Substitutions in a minibinder against a Mortierellaceae thioredoxin domain-containing protein

The target is a thioredoxin domain-containing protein from Mortierellaceae, or possibly one domain of it.

Target sequence: MVRDIKSLTEFQTLIASGRKIVVHFQKSLAEPCLRFVPKFEAFSQDHEGIEFVAVDIELLPEVARGAGIEAIPTVMAYDGKRVVHWHVGGGVDDLQYLIERFD

Starting binder sequence: MYVASPEFERRLAELSPEQREAVRAFLEDQRETLEEFGVDLDNLSRESLSRLREFRQAQAPNLSYEEFRTANLIIRLAREVIEAREQ

This is the structural model for those sequences.
């Protein structure tokens, strides 16, 4: 299940929790993101120990700016309140590599 | 302390006091590592920006959330200086 982040405060609280988190930075109407969304959702259902979330960079520009997002889709992994890896693009192979960077 | 170009300093002066302090503290705290990556804020160029991005990639797991955000702010300021020259 992929959670849609609604505010900067919600995002910061989630990061502060120290959980394993994978963030899809997206634009809701962009074709590469639209194609990636169902793949991201399916991937999330196979990895229950990880919180999968989506951030719309137009709705939450301060979240995107703080994360240094320069292109979409971008997927970023947080572990223990720290960024451990990220990539640009919506490839499932990249998702697998990304979660393997968790401790 | 860490030397940066006048254009970078001007953009830094436009930030909120809190952001400016965070940038200065970051540059002081990370000085040795930034030098190891060859980051040169006094002579900003596309190479300097590339070195900053390499620093961020390699050091992200060692940075707190706030430090990671500050690194991204520094990269943005550096990019803006370079882009202003290129227009």
């Amino acid at each position: 299940m992929v959670r849609d982040i609604k505010s900067l405060t919600e995002f910061q609280t989630l990061i502060a929790s120290g959980r394993k988190i994978v963030v899809h930075f997206q634009k809701s109407l962009a074709e590469p993101c639209l194609r990636f969304v169902p793949k991201f959702e399916a991937f999330s259902q196979d990895h229950e120990g990880i919180e999968f979330v989506a951030v719309d960079i137009e709705l939450l520009p301060e979240v995107a700016r703080g994360a240094g997002i320069e292109a979409i889709p971008t997927v970023m992994a947080y572990d223990g309140k720290r960024v451990v890896h990220w990539h640009v693009g919506g490839g499932v192979d990249d998702l697998q590599y990304l979660i393997e960077r968790f401790d | 302390m860490y030397v940066a170009s006048p254009e970078f300093e001007r953009r830094l002066a436009e930030l909120s006091p809190e952001q400016r302090e965070a940038v200065r503290a970051f540059l002081e705290d990370q000085r040795e590592t930034l030098e190891e990556f060859g980051v040169d804020l006094d002579n900003l160029s596309r190479e300097s920006l590339s070195r900053l991005r390499e620093f961020r990639q390699a050091q992200a797991p060692n940075l707190s959330y706030e430090e990671f955000r500050t690194a991204n702010l520094i990269i943005r300021l550096a990019r803006e200086v370079i882009e202003a020259r290129e227009q």

Binding has not been measured, and every structure and outcome here is a computed prediction.

Q: In round 1, what does A60L+Y65W+F68V do to the starting binder?

A: It is predicted to weaken binding greatly. Originally, A60 in the binder's helix 3 touches target V83 and W86. In helix 4, Y65 lies against target I15 and Y78, and F68 against target A67, M76, V83 and W86. The variant cannot be placed reliably. Reshaping these hydrophobic contacts may spoil the fit, but no single substitution can be blamed. The start remains the running best.

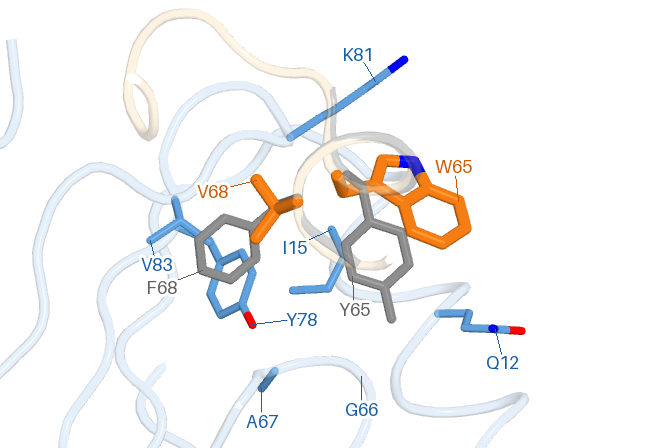
F68V and Y65W overlaid on the earlier pose near target I15, A67, Y78 and V83, with old side chains gray, new ones orange and target residues blue. The close-ups each come from a single predicted structure, whose polar contacts are dashed; the text counts only contacts that most of the models share.

Q: How does Q57K+L63F fare in round 2?

A: Predicted binding is about the same, so neither substitution is kept. Lysine at 57, in helix 3, retains glutamine's contact with target W86 and adds a hydrogen bond to its backbone. Loop position 63 still bonds to target R82 through its own backbone, but binder A60 loses touch with target V83. A gain and a loss may cancel.

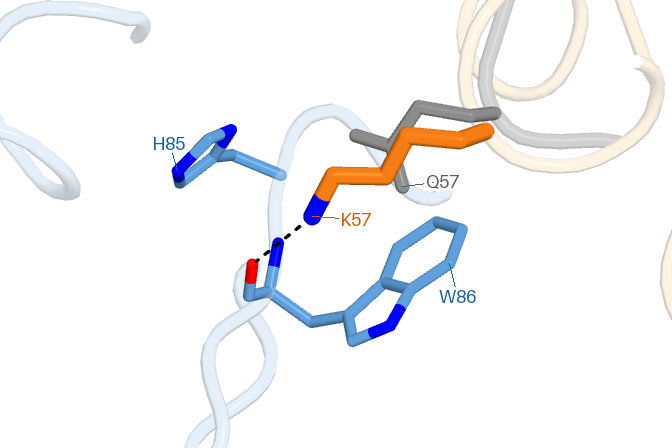
Q57K beside target H85 and W86.

Q: Round 3 tries F68A alone. What happens?

A: The variant is predicted to bind far worse and is dropped. It has no dependable pose, but alanine's methyl group is presumably too small to cover the hydrophobic patch of target A67, M76, V83 and W86 as the phenyl ring does.

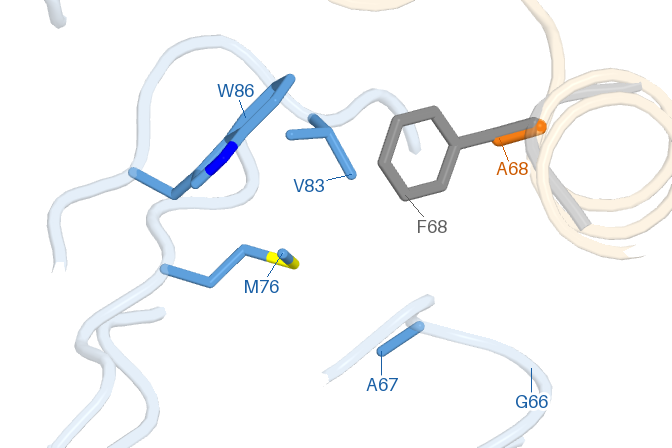
F68A overlaid on the earlier pose, with target A67, M76, V83 and W86.

Q: What follows from L63K+R79Y in round 4?

A: Binding is predicted to weaken sharply, and the start stays the running best. Tyrosine lacks the charge for the salt bridge between R79, in helix 4, and target E70. Lysine might also disturb the binder loop that bonds to target R82. With the variant's placement uncertain, either could be responsible.

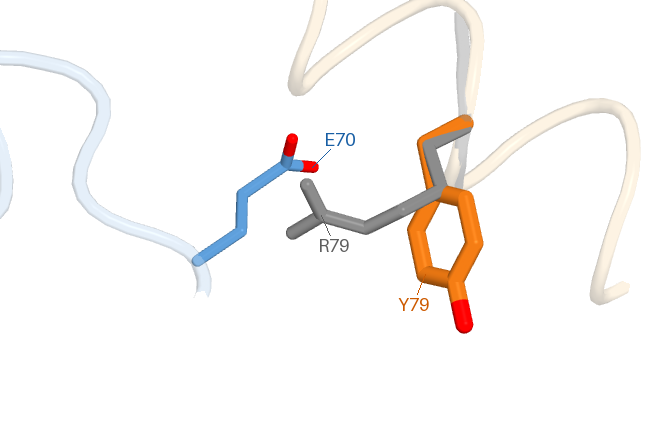
R79Y overlaid on the earlier pose, with target E70.

Q: Round 5 introduces L15E+Q19E+R53K. What is the effect?

A: This design is predicted to bind better and becomes the running best. Binder positions 15, in a loop, and 19, in helix 2, make no lasting contact with the target before or after. In helix 3, K53 keeps arginine's salt bridge to target E70. The contacts do not explain the gain.

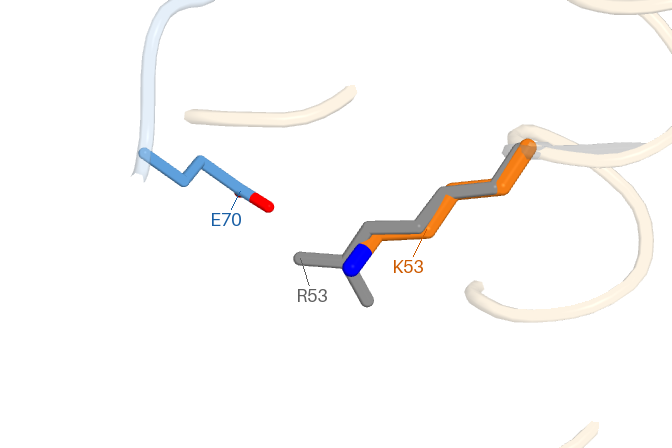
R53K beside target E70.

Q: How does L63F+S64T+R69K compare with the running best in round 6?

A: It is predicted to bind worse and is set aside. In the binder's loop, 63 keeps its backbone bond to target R82 and 64 still only grazes that residue, while 69 in helix 4 stays against target G66. Elsewhere, binder A60 loses target V83 and binder Y65 loses a contact the running best makes with target Q12, suggesting a shift in how the binder sits.

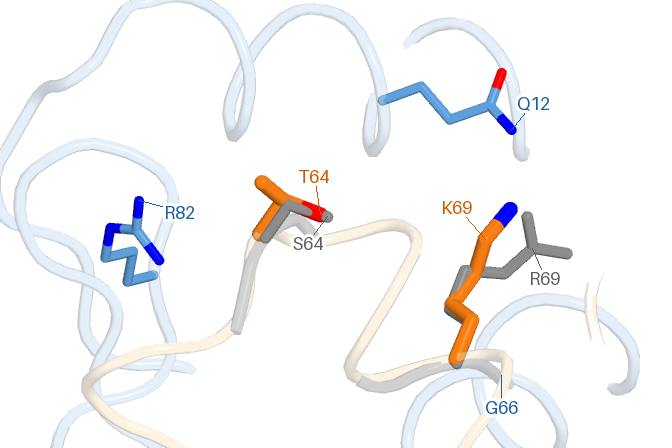
R69K and S64T with target Q12, G66 and R82.

Q: What does Q57R do by itself in round 7?

A: It is predicted to strengthen binding and is carried forward. Arginine rests against target W86, as glutamine does, and adds a hydrogen bond to its backbone, a plausible source of the gain. Lysine makes the same contacts in round 2 without net benefit, so either L63F masks its effect there or arginine suits the site better.

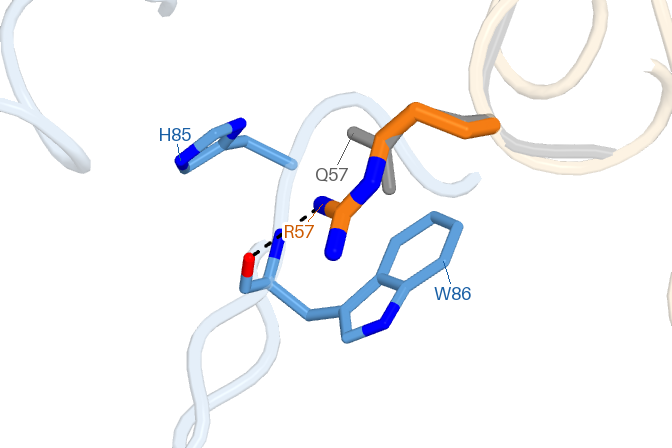
Q57R beside target H85 and W86.

Q: Round 8 tries P61R+A71L. How does it fare?

A: The pair is predicted to strengthen binding, and both join the running best. Proline at the end of helix 3 only brushes target R82, V83 and V84. Arginine lies against V84 and hydrogen bonds to the backbones of target V84 and R101, despite the latter's like charge. Position 71 in helix 4 has no stable target contact either way, so P61R is the likelier contributor, though it is not tested alone.

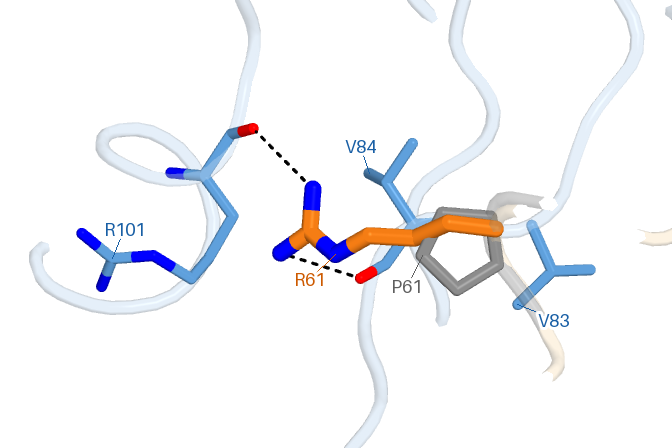
P61R with target V83, V84 and R101.

Q: What is the result of L63F+Y65L+R79L in round 9?

A: The variant is predicted to bind much worse and is not kept. In the running best, L63 bonds through its backbone to target R82, Y65 spans target F11, Q12, I15 and Y78, and R79 pairs with target E70. No trustworthy pose emerges, but losing the aromatic ring and losing the charge are both plausible costs.

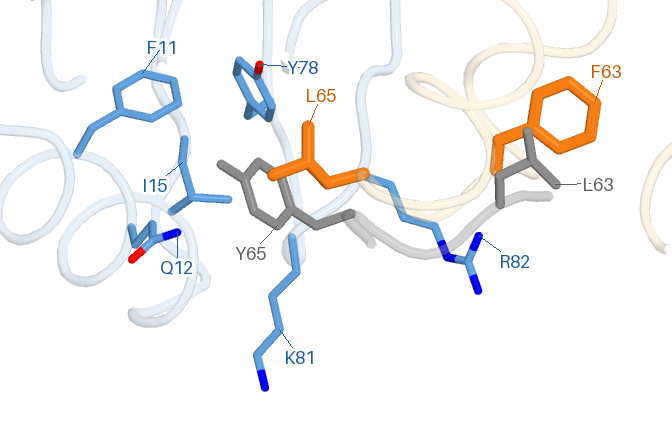
Y65L and L63F with target F11, Q12, I15, Y78 and R82.

Q: Round 10 makes R61Y+R76D. What happens?

A: Binding is predicted to weaken greatly, so the running best stands. Aspartate at 76, in helix 4, turns a like-charge encounter with target R65 into a salt bridge. However, Y61 trades arginine's bonds to target V84 and R101 for a backbone bond to target R82. Binder L63, N72 and R79 also lose their bonds to target R82, A67 and E70, respectively. These losses apparently outweigh the salt bridge and the new contacts of binder Y65 and N72 with target K81 and G66.

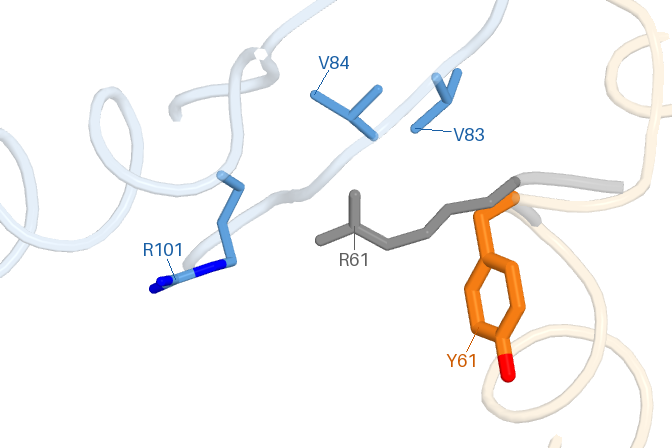
R61Y with target V83, V84 and R101.

Q: How does K53L+A60L+R76K do in round 11?

A: It is predicted to bind far worse and is discarded, with no reliable pose to inspect. Leucine at 53 cannot form the salt bridge to target E70, and leucine at 60 may crowd target W86, while lysine keeps the positive charge at 76, near target R65. A60L also features in round 1, but is not isolated in either round.

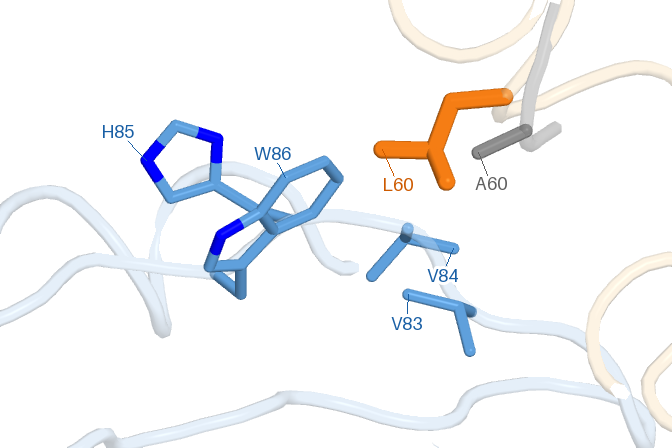
A60L with target V83, V84, H85 and W86.

Q: What comes of R57F+R61L in round 12?

A: The pair is predicted to weaken binding severely and is left behind. The arginines hydrogen bond to the target backbone at W86, V84 and R101, which these nonpolar side chains cannot do. That probably matters, although the variant's own contacts are uncertain.

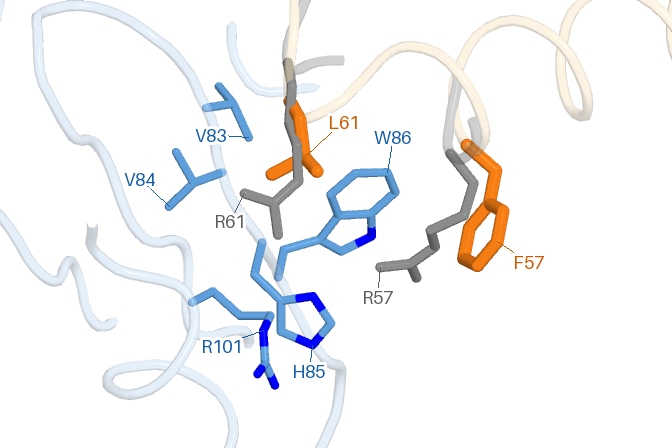
R61L and R57F with target V84, W86 and R101.

Q: Round 13 combines R61D+F68W+N72M. What is the outcome?

A: This variant is predicted to bind much worse and is rejected. It finds no clear pose, and each substitution could contribute. Aspartate cannot donate R61's hydrogen bonds, tryptophan may be too bulky for the site of F68, and methionine lacks the amide with which N72, in helix 4, bonds to the backbone of target G66 and A67.

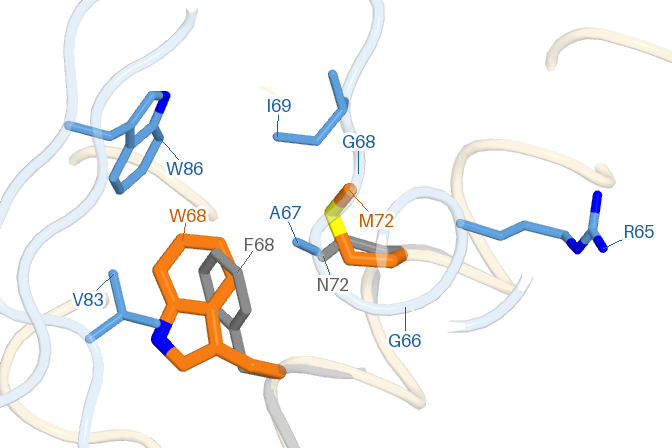
F68W and N72M overlaid on the earlier pose, with target G66, A67, G68, V83 and W86.

Q: What does Y65L alone do in round 14?

A: It is predicted to weaken binding greatly, so tyrosine stays. Leucine still touches target I15 and Y78 and picks up target K81 and R82, but no longer reaches F11 or Q12. Binder L63 also loses its bond to target R82. The longer aromatic side chain seems to span this surface in a way leucine cannot.

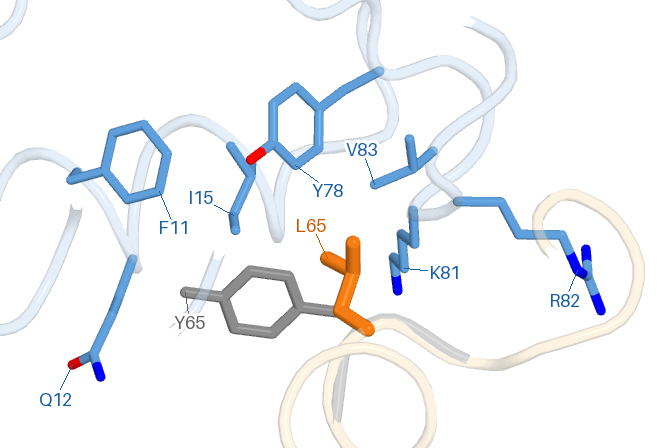
Y65L with target F11, Q12, I15, Y78, K81 and R82.

Q: How does R61I fare in round 15?

A: The variant is predicted to bind worse, and arginine is retained. Isoleucine preserves the contact with target V84 but not the hydrogen bonds to the backbones of V84 and R101. A new backbone bond between binder Y65 and target K81 does not make up the difference, suggesting that arginine's polar tip matters.

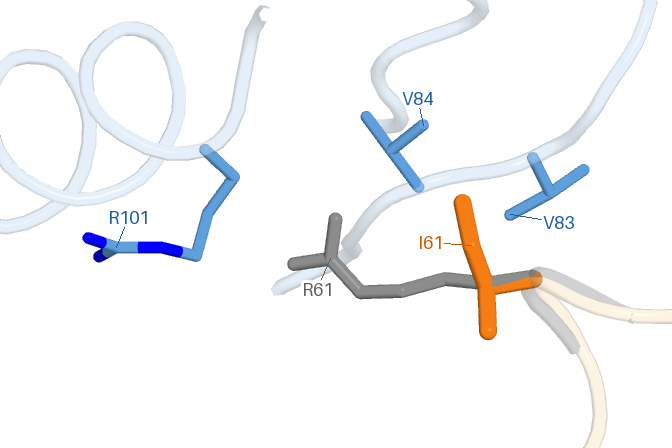
R61I with target V83, V84 and R101.

Q: Round 16 tries F68H. What is the effect?

A: Binding is predicted to weaken sharply, and phenylalanine stays. Histidine still meets target V83 and W86 but loses A67 and M76, while binder Y65 gains a backbone bond to target K81. A smaller, more polar ring is probably a poor match for this hydrophobic patch.

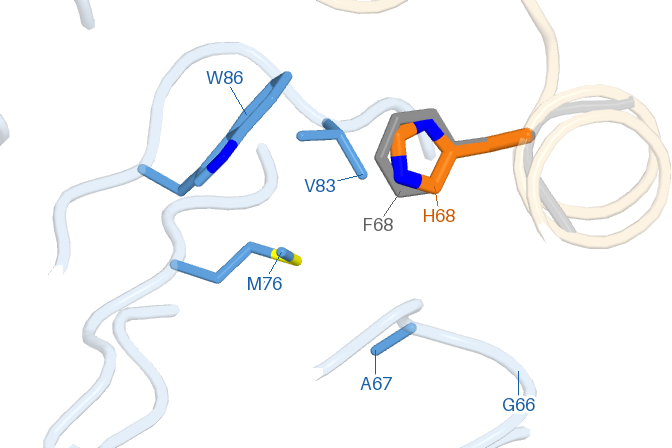
F68H with target A67, M76, V83 and W86.

Q: What happens with F68K+N72H in round 17?

A: The variant is predicted to bind far worse and is dropped. Its placement is unresolved, but lysine would bring a charge to the hydrophobic patch, and histidine may not reproduce asparagine's bonds to the backbone of target G66 and A67.

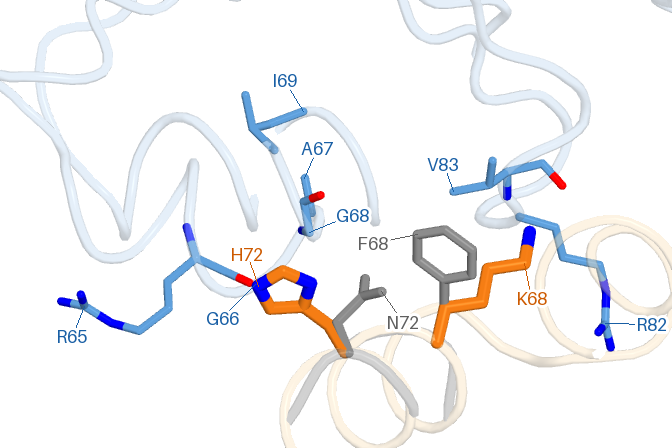
N72H and F68K overlaid on the earlier pose, with target G66, A67, G68 and V83.

Q: What does N72K do in round 18?

A: It is predicted to weaken binding greatly, leaving the running best unchanged. Asparagine nestles against target G68 while bonding to the backbone of G66 and A67. The variant cannot be positioned with confidence. Lysine is probably too long for such a close approach, and would add positive charge near target R65.

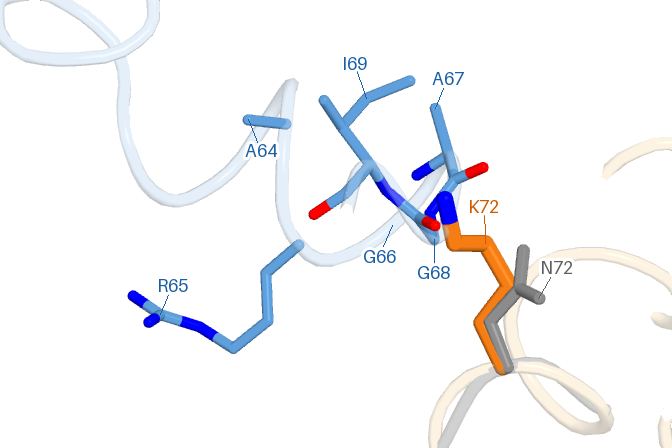
N72K overlaid on the earlier pose, with target R65, G66, A67 and G68.

The overall best is the design from round 8. It carries L15E+Q19E+R53K+Q57R+P61R+A71L, has a confidently modelled interface, and is predicted to bind far better than the start.

Final binder sequence: MYVASPEFERRLAEESPEEREAVRAFLEDQRETLEEFGVDLDNLSRESLSRLKEFRRAQARNLSYEEFRTLNLIIRLAREVIEAREQ

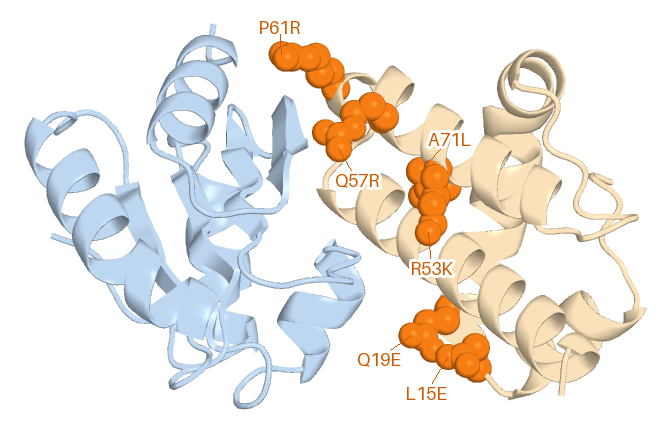
The final complex, with the target pale blue, the binder pale orange and the side chains that differ from the start as orange spheres.

Against this target, the predictions favor a binder whose helix 4 presents phenylalanine at 68 to target A67, M76, V83 and W86, tyrosine at 65 to target F11, Q12, I15 and Y78, and asparagine at 72 to the backbone of target G66 and A67. Every single substitution tried at these positions carries a large predicted cost.

In helix 3, they favor arginine at 57 and 61, long side chains that can lie against target W86 and V84 while donating hydrogen bonds to the target backbone. Positive residues at 53 and 79 for target E70, a small residue at 60, and a backbone at 62 and 63 that bonds to target R82 also appear useful, though no round isolates these features.

The predictions argue against smaller or more polar side chains at 68, leucine at 65, lysine at 72 and a purely hydrophobic residue at 61. They also caution against judging a design by one new salt bridge or hydrogen bond when established contacts are lost around it.